Fitting an antibody to a 4Fe-4S dicluster protein

This site asks an antibody to cover exposed hydrophobic side chains while also accommodating the glutamates, tyrosine hydroxyl and backbone polar groups among them. It spans short helices and cysteine-bearing loops on a 4Fe-4S dicluster domain-containing protein from Balneolaceae. Every structure and effect on binding here came from a prediction model's assessment of the interface, and none was measured.

Target sequence: MALLITDDCINCGYCLVECPNQAIYEPDMEWSLAEGTRLKGRVMVGEGREINAKKFHPPLSKQYHFIVPEKCSECKGAYDMPQCAEVCPNPESLRTGRHSEKIIGLLLKQFHMNPDVNE

Starting antibody Fv: VH: EVQLVESGGGLVQPGGSLRLSCAASGFDISYSNMHWVRQAPGKGLEWVASIITRKSFTSYADSVKGRFTISADTSKNTAYLQMNSLRAEDTAVYYCARSVPVTRLYPGGPGAIDYWGQGTLVTVSS VL: DIQMTQSPSSLSASVGDRVTITCRASQSVSKYFAWYQQKPGKAPKLLIYSGTILQSGVPSRFSGSRSGTDFTLTISSLQPEDFATYYCQQVVPKLMLWTFGQGTKVEIK

Structure prediction before any mutation:
């Protein structure tokens, strides 16, 4: 499970541009896999699910910024630390999801989305 | 047209209190970050306080922490600076200022002040 | 403790000169770095944000650049209206901490 933004989010927006995969969205914004990534066509997103990279999906929150789990690698393979956490002024607004993802899975996820992004 | 109009400045004795107001027009402060920046006569700019108005999240310069309180009333589209325990070194022109939240179309906005008020003078003198 | 050291504190120049003003941040900075111009008796005016991006309505003779913790404002050909005081500024988002440089006064030679 990717990082999660909680309702403690203050909507400052600093995290939006720090995410290497554009996994973070403004409240009430539709999202797609293709935005900010090299993903194209049908993409496997886990648990046997495939989605079209260019298809837009409903926002995950109408009230605060949200992280799209399918686009969040926890920055593994790109940066030493999650870049959103490095700029968040209210750390209670960020936490890990219920399930940890294995590091190799996160590395593959990052490679498939944006292999050339790093420090 | 975006405008910020400060008011409430004046002469006050050390130890006194003063409340500055910043009436905003042309935008909704609920979707903005508001700031107070001061400038002592003949000196440079000094950041004083900021508020992320939507969540009332505040921060202060060390020089004013515990004495000043920034707030906002979104129903009046107005930001405030409550200044208590005033000192001579607080004498300055106080500017109200705005920064806008990041969007993908304006990614640098929160880190930059794009509109400033005219300033209101606060003089702390015995 | 985050500080902005701006240099020079003042300079004298003639119309048409290339002018360079530098700020050094004491720590690694975010992309949230800005330059302001202030004329006597007036509020500051935003020139450059994100270190390098020209604010709408600002003449193209103004430019900003970054090398590590050093940030530079350049005026390629100084005009009469550019005689003013210039301030750099950064914000550290994690701390919600805003810091201005000391200012650089640009005067007529």
């Amino acid at each position: 499970m990717a990082l999660l933004i909680t309702d403690d989010c203050i909507n400052c927006g600093y995290c939006l541009v720090e995410c290497p995969n554009q996994a973070i969205y403004e409240p009430d914004m539709e999202w797609s896999l293709a935005e900010g990534t090299r993903l194209k066509g049908r993409v496997m997103v886990g648990e046997g699910r495939e989605i079209n990279a260019k298809k837009f999906h409903p926002p995950l929150s109408k009230q605060y910024h949200f992280i799209v789990p399918e686009k969040c690698s926890e920055c593994k393979g790109a940066y030493d630390m999650p870049q959103c956490a490095e700029v968040c002024p209210n750390p209670e607004s960020l936490r890990t999801g219920r399930h940890s993802e294995k590091i190799i899975g996160l590395l593959l996820k990052q490679f498939h989305m944006n292999p050339d992004v790093n420090e | 047209e975006v405008q910020l109009v400060e008011s409430g400045g004046g002469l006050v004795q050390p130890g006194g209190s003063l409340r500055l107001s910043c009436a905003a027009s042309g935008f909704d402060i609920s979707y903005s970050n508001m700031h107070w920046v001061r400038q002592a006569p003949g000196k440079g700019l000094e950041w004083v306080a900021s508020i992320i108005t939507r969540k009332s999240f505040t921060s202060y310069a060390d020089s004013v922490k515990g004495r000043f309180t920034i707030s906002a009333d979104t129903s009046k589209n107005t930001a405030y600076l409550q200044m208590n325990s005033l000192r001579a070194e607080d004498t300055a022109v106080y500017y109200c200022a705005r920064s806008v939240p990041v969007t993908r179309l304006y990614p640098g906005g929160p880190g930059a002040i794009d509109y400033w008020g005219q300033g209101t003078l606060v003089t702390v003198s015995s | 403790d985050i500080q902005m050291t701006q240099s020079p504190s003042s300079l004298s120049a003639s119309v048409g000169d290339r002018v360079t003003i530098t700020c050094r941040a004491s720590q690694s900075v975010s992309k949230y770095f800005a330059w302001y111009q202030q004329k006597p008796g007036k509020a500051p005016k935003l020139l450059i944000y994100s270190g390098t991006i020209l604010q709408s309505g600002v003449p193209s003779r103004f430019s900003g650049s970054r090398s590590g913790t050093d940030f530079t404002l350049t005026i390629s050909s100084l005009q009469p209206e550019d005689f003013a005081t210039y301030y750099c500024q950064q914000v550290v988002p994690k701390l919600m901490l805003w810091t201005f440089g000391q200012g650089t006064k640009v005067e007529i030679k």

Numbering runs sequentially along each chain and follows no antibody scheme. At the start, the heavy-chain CDR-H2 loop covered target I10, while CDR-H3 lay against target G13, Y14, L16, Q22 and E26. On the light chain, CDR-L1 met target Y14, V17 and E18, and CDR-L3 reached target Y14, A85, V87 and P89. Each mutant was made from the best design so far, which I call the template.

The first mutant changed K to R at light-chain position 94, in CDR-L3, and predicted affinity decreased. Both residues hydrogen bonded to the backbone of target A85, made a backbone-to-backbone bond with target V87 and rested against that valine. The positive charge was also preserved, so the contacts did not explain the drop.

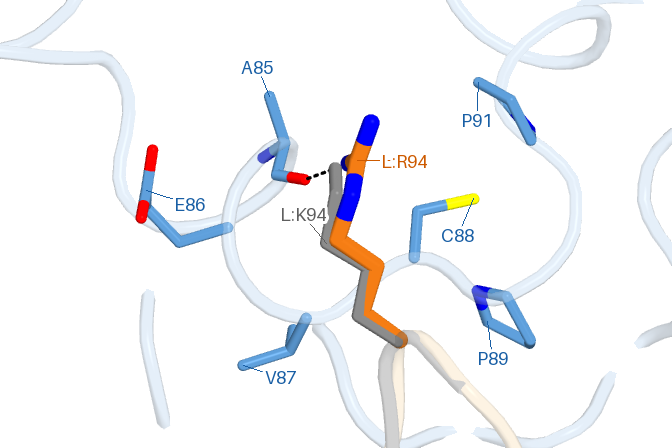
K to R at light-chain position 94, with the old side chain in gray, the new one in orange and target residues including A85, V87 and P89 in blue. Dashes in these pictures mark polar contacts in a single prediction; the text follows the consensus of the predictions, so the two can differ.

Changing V to N at light-chain position 29, in CDR-L1, left predicted affinity about level. Neither side chain had a consistent contact with the target. Nearby, light-chain K31 lost its packing against target V17 at no apparent cost. The template kept its valine.

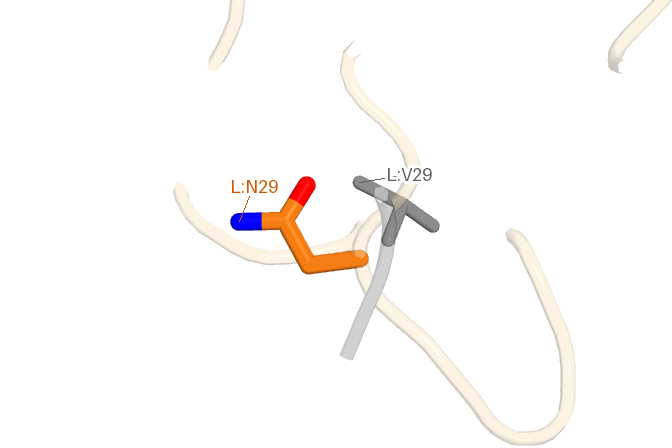
V to N at light-chain position 29, with no target residue close enough to be drawn.

A mutant with V to P at light-chain position 91, in CDR-L3, underperformed in silico. The valine had only grazed target Y14, and the proline mutant gave no reliable bound structure to compare. Proline restricts the backbone and removes an amide hydrogen, so it may have disturbed the shape of the loop.

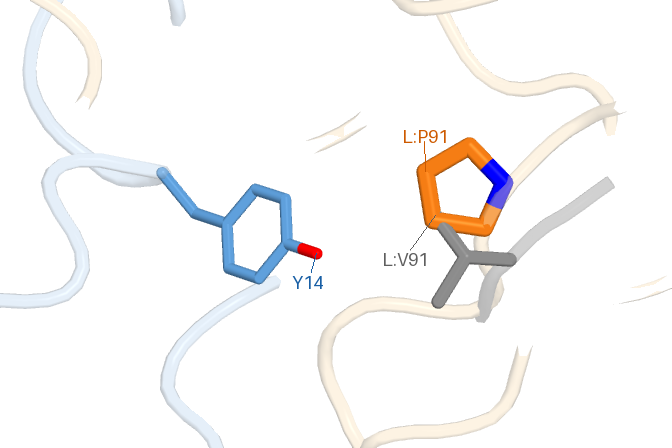
V to P at light-chain position 91, beside target Y14.

Two heavy-chain changes came together, F to L at position 57 in CDR-H2 and P to S at position 107 in CDR-H3, and the pair was predicted to destabilize the complex. The phenylalanine had lain across target I10, P89 and N90, while the proline just brushed target V17. The mutant could not be placed on the target with confidence. A smaller hydrophobic surface or a looser CDR-H3 could have been responsible, but neither change was tested alone.

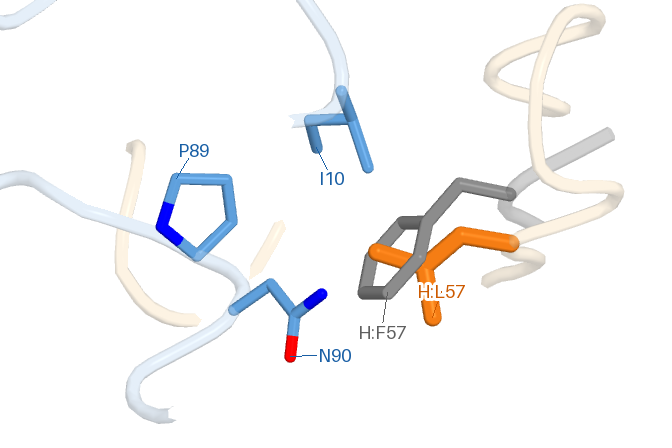
F to L at heavy-chain position 57, with target I10, P89 and N90.

Back at light-chain position 94, K to I was expected to reduce affinity. The modelled complex was too uncertain to show what became of the lysine's contacts with target A85 and V87. Since both a charged replacement and a branched hydrophobic one fell short, lysine's slim, flexible chain may have suited this spot in a way that charge alone did not.

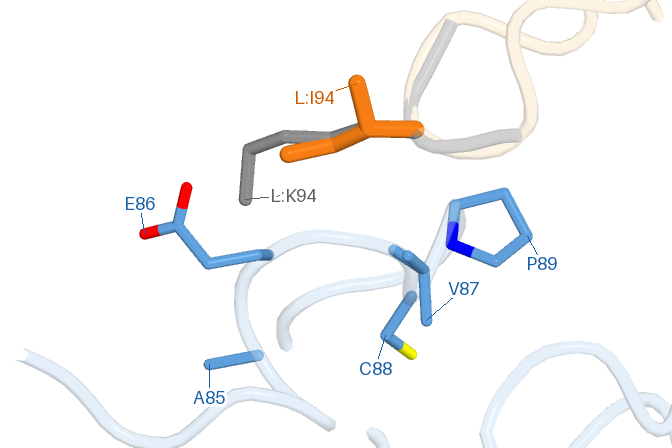
K to I at light-chain position 94, alongside target A85 through P89.

With N to E at heavy-chain position 33, in CDR-H1, predicted affinity increased. The asparagine had made no lasting contact, whereas the longer glutamate just reached target C12 and Y14. Elsewhere, heavy-chain R54 gained a hydrogen bond to the backbone of target Q63, and light-chain K31 came off target V17. The extra reach plausibly helped, although such light contacts were thin evidence for a mechanism. This mutant became the template.

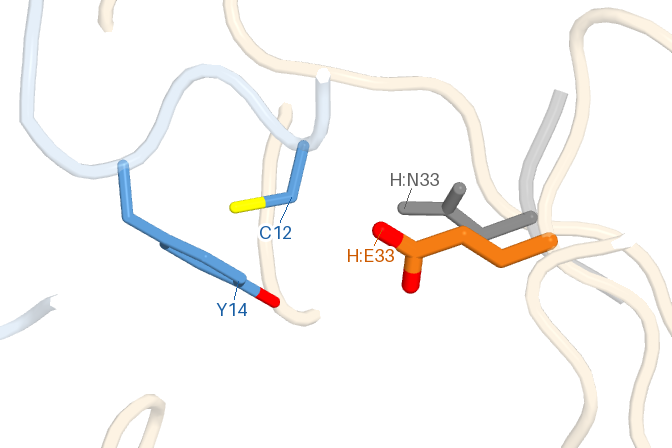
N to E at heavy-chain position 33, near target C12 and Y14.

Changing P to V at light-chain position 93, in CDR-L3, was predicted to destabilize the complex. Valine sat against target Y14 and V87 just as proline had, and heavy-chain E33 even gained a hydrogen bond to target Y14. With no lost contact to blame, one possibility is that the proline ring had held the loop in a useful conformation.

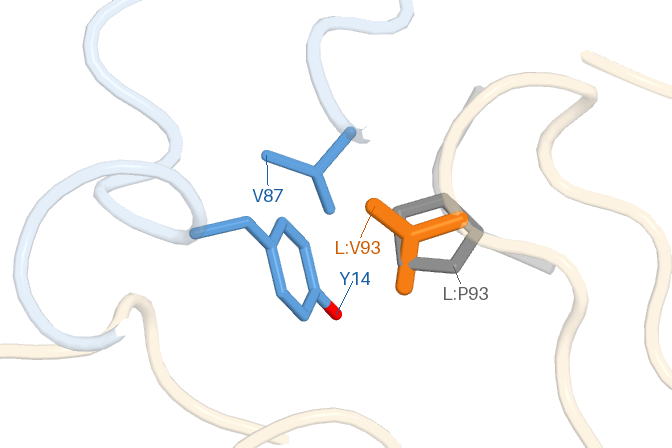
P to V at light-chain position 93, with target Y14 and V87.

The next mutant combined E to N at heavy-chain position 33 with I to N at light-chain position 53, in CDR-L2, and it underperformed the template in silico. Restoring the heavy-chain asparagine removed the glancing contacts with target C12 and Y14, although the backbone of heavy-chain P110 picked up a hydrogen bond to that tyrosine. Light-chain position 53 had no regular contact in either form. The result agreed with the earlier preference for glutamate, but an indirect effect of the light-chain change could not be excluded.

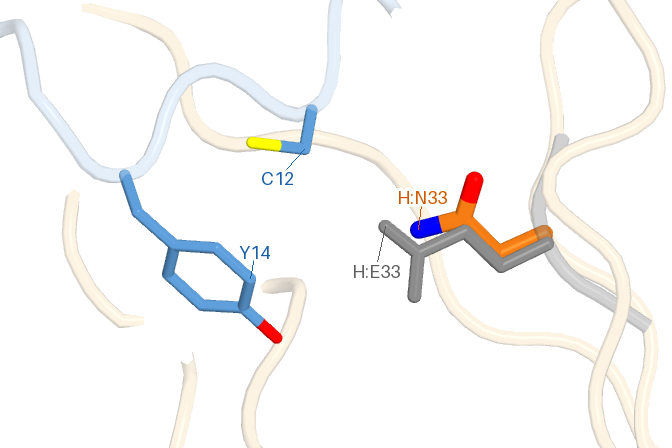
E to N at heavy-chain position 33, near target C12 and Y14.

Predicted affinity hardly moved with R to N at heavy-chain position 54, in CDR-H2. The arginine's hydrogen bond to the backbone of target Q63 disappeared, and the shorter asparagine only skimmed target I10 and N11. That bond therefore seemed to contribute little. Arginine stayed in the template.

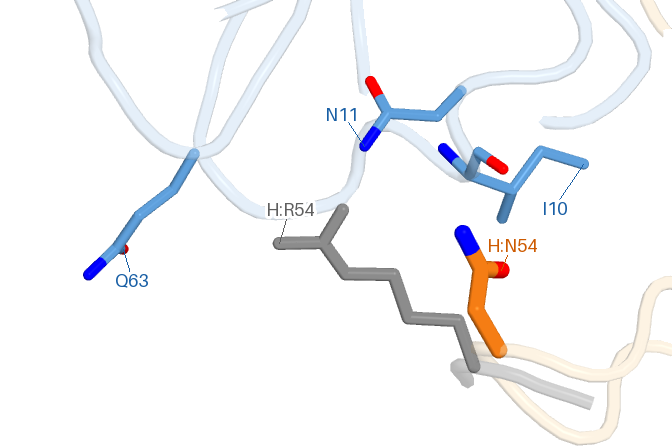
R to N at heavy-chain position 54, with target I10, N11 and Q63.

The change from V to F at light-chain position 91 was expected to enhance affinity. Where valine had scarcely reached target Y14, the phenyl ring packed against it. Heavy-chain E33 now also packed against that tyrosine and hydrogen bonded to it, and heavy-chain R104 bonded to the backbone of target Q22. In exchange, light-chain Y32 lost its packing on target Y14, and heavy-chain R54 and K55 lost their bonds to the backbone of target Q63 and D7, respectively. A large ring probably filled space beside the tyrosine that neither valine nor proline could. The phenylalanine joined heavy-chain E33 in the template.

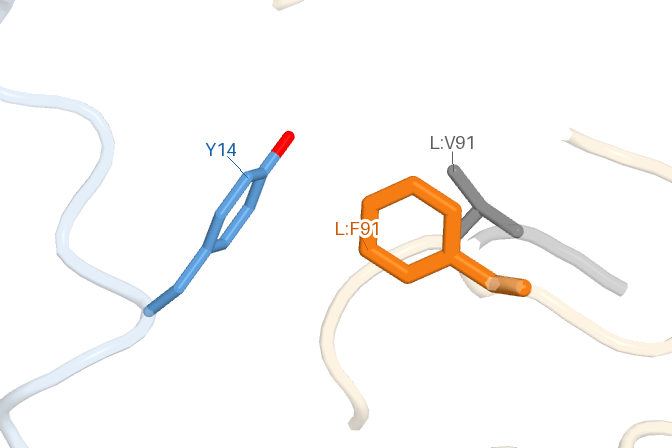
V to F at light-chain position 91, beside target Y14.

With P to I at light-chain position 93, predicted affinity decreased sharply. Isoleucine kept the contacts with target Y14 and V87 and added target P89, while heavy-chain P110 lost its packing against target V17. Those differences offered little explanation for so large a drop. Both beta-branched replacements had now done worse than proline, which suggested a need for its compact shape or constrained backbone. Touching more of the target did not mean fitting it better.

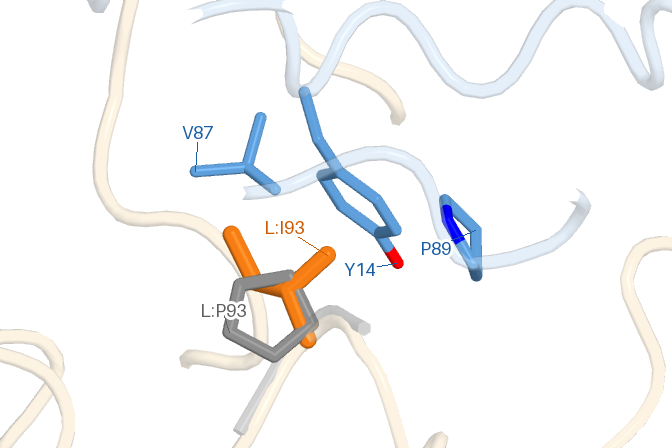
P to I at light-chain position 93, with target Y14, V87 and P89.

A mutant carrying I to Y at heavy-chain position 52, in CDR-H2, underperformed in silico. Isoleucine had contacted only target I10, whereas tyrosine extended to target C12 and Y14 and hydrogen bonded to the latter. Heavy-chain R54, K55 and V102 gained bonds to the target backbone at Q63, D7 and C12, respectively, and heavy-chain P110 again left target V17. The contacts looked richer and did not account for the outcome. The bulky ring may have crowded an already occupied region around target Y14.

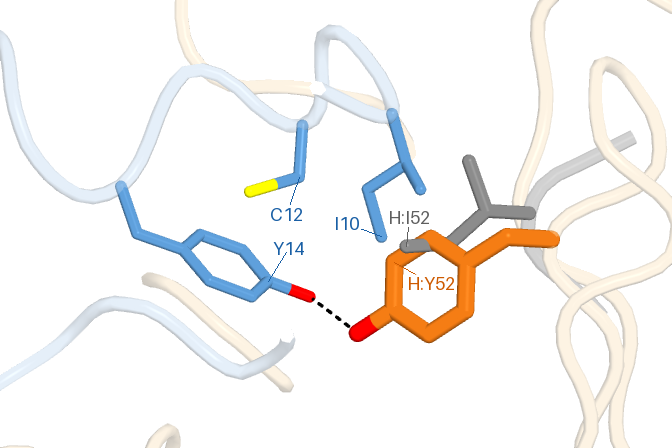
I to Y at heavy-chain position 52, with target I10, C12 and Y14.

Together, V to P at heavy-chain position 102 in CDR-H3 and M to L at light-chain position 96 in CDR-L3 were predicted to stabilize the complex. In the template, the valine had lain against target G13 and L16, and the proline instead covered target G13, Y14 and V17. The leucine kept methionine's contact with target P89 and added target Y14. Heavy-chain P110 lost target V17 here too, so that loss was not necessarily harmful. Closer hydrophobic packing around the tyrosine was a reasonable explanation, though the credit could not be assigned to either change. Both went into the template.

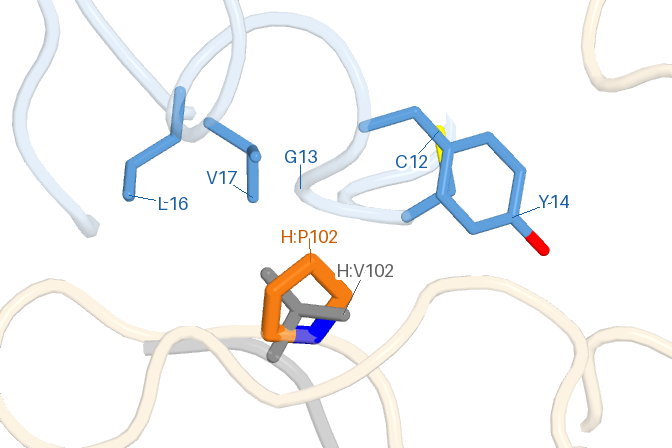
V to P at heavy-chain position 102, with target C12, G13, Y14, L16 and V17.

Changing I to L at heavy-chain position 52 was roughly neutral in silico. Leucine covered target I10 as its isomer had. Heavy-chain R104 gained packing against target M29 but lost a salt bridge with target E35, and light-chain L96 slipped off target Y14. Set beside the tyrosine result, this suggested that a medium-sized aliphatic residue suited the position, with either branching pattern. The template retained isoleucine.

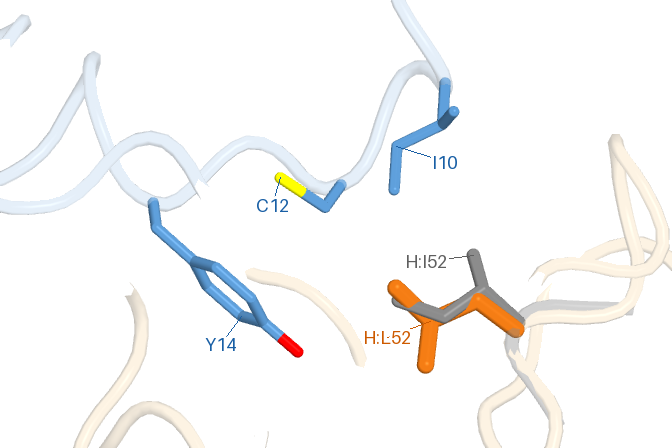
I to L at heavy-chain position 52, with target I10, C12 and Y14.

The best design overall carried N to E at position 33 and V to P at position 102 in the heavy chain, with V to F at position 91 and M to L at position 96 in the light chain. It far outperformed the starting antibody in silico, and its interface was modelled with confidence.

Best design: VH: EVQLVESGGGLVQPGGSLRLSCAASGFDISYSEMHWVRQAPGKGLEWVASIITRKSFTSYADSVKGRFTISADTSKNTAYLQMNSLRAEDTAVYYCARSVPPTRLYPGGPGAIDYWGQGTLVTVSS VL: DIQMTQSPSSLSASVGDRVTITCRASQSVSKYFAWYQQKPGKAPKLLIYSGTILQSGVPSRFSGSRSGTDFTLTISSLQPEDFATYYCQQFVPKLLLWTFGQGTKVEIK

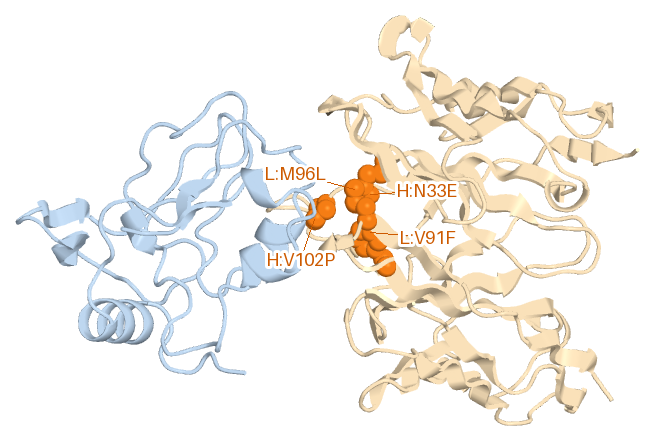
The whole final complex, with the target in pale blue, the antibody in pale orange and the side chains that differ from the start as orange spheres.

Above all, the predictions favored surrounding target Y14, since every accepted mutant added contact there. The preferred arrangement was an aromatic ring at light-chain 91, compact hydrophobic residues at light-chain 93 and 96 and heavy-chain 102 and 110, and a glutamate at heavy-chain 33 to accept a hydrogen bond. Of these, light-chain L96 and heavy-chain P102 were supported only as a pair, and heavy-chain P110 was never varied.

Around that center, the predictions favored a medium aliphatic residue at heavy-chain 52 against target I10, with heavy-chain F57 and K55 alongside, and light-chain P93 and K94 against target V87. The modelled polar contacts came largely from residues that went untested. Light-chain K31 and Y32 engaged target E18, while heavy-chain R104 hydrogen bonded to target Q22, I24 and E26 and paired with target E35, despite the like charge of target K71 nearby.

The changes to avoid, by these predictions, were valine and especially isoleucine at light-chain 93, arginine or isoleucine at light-chain 94, proline at light-chain 91, tyrosine at heavy-chain 52, and the combination of leucine at heavy-chain 57 with serine at heavy-chain 107. Extra side-chain size was favored where the original residue fell short of target Y14, and disfavored at the tested positions that already packed against the target.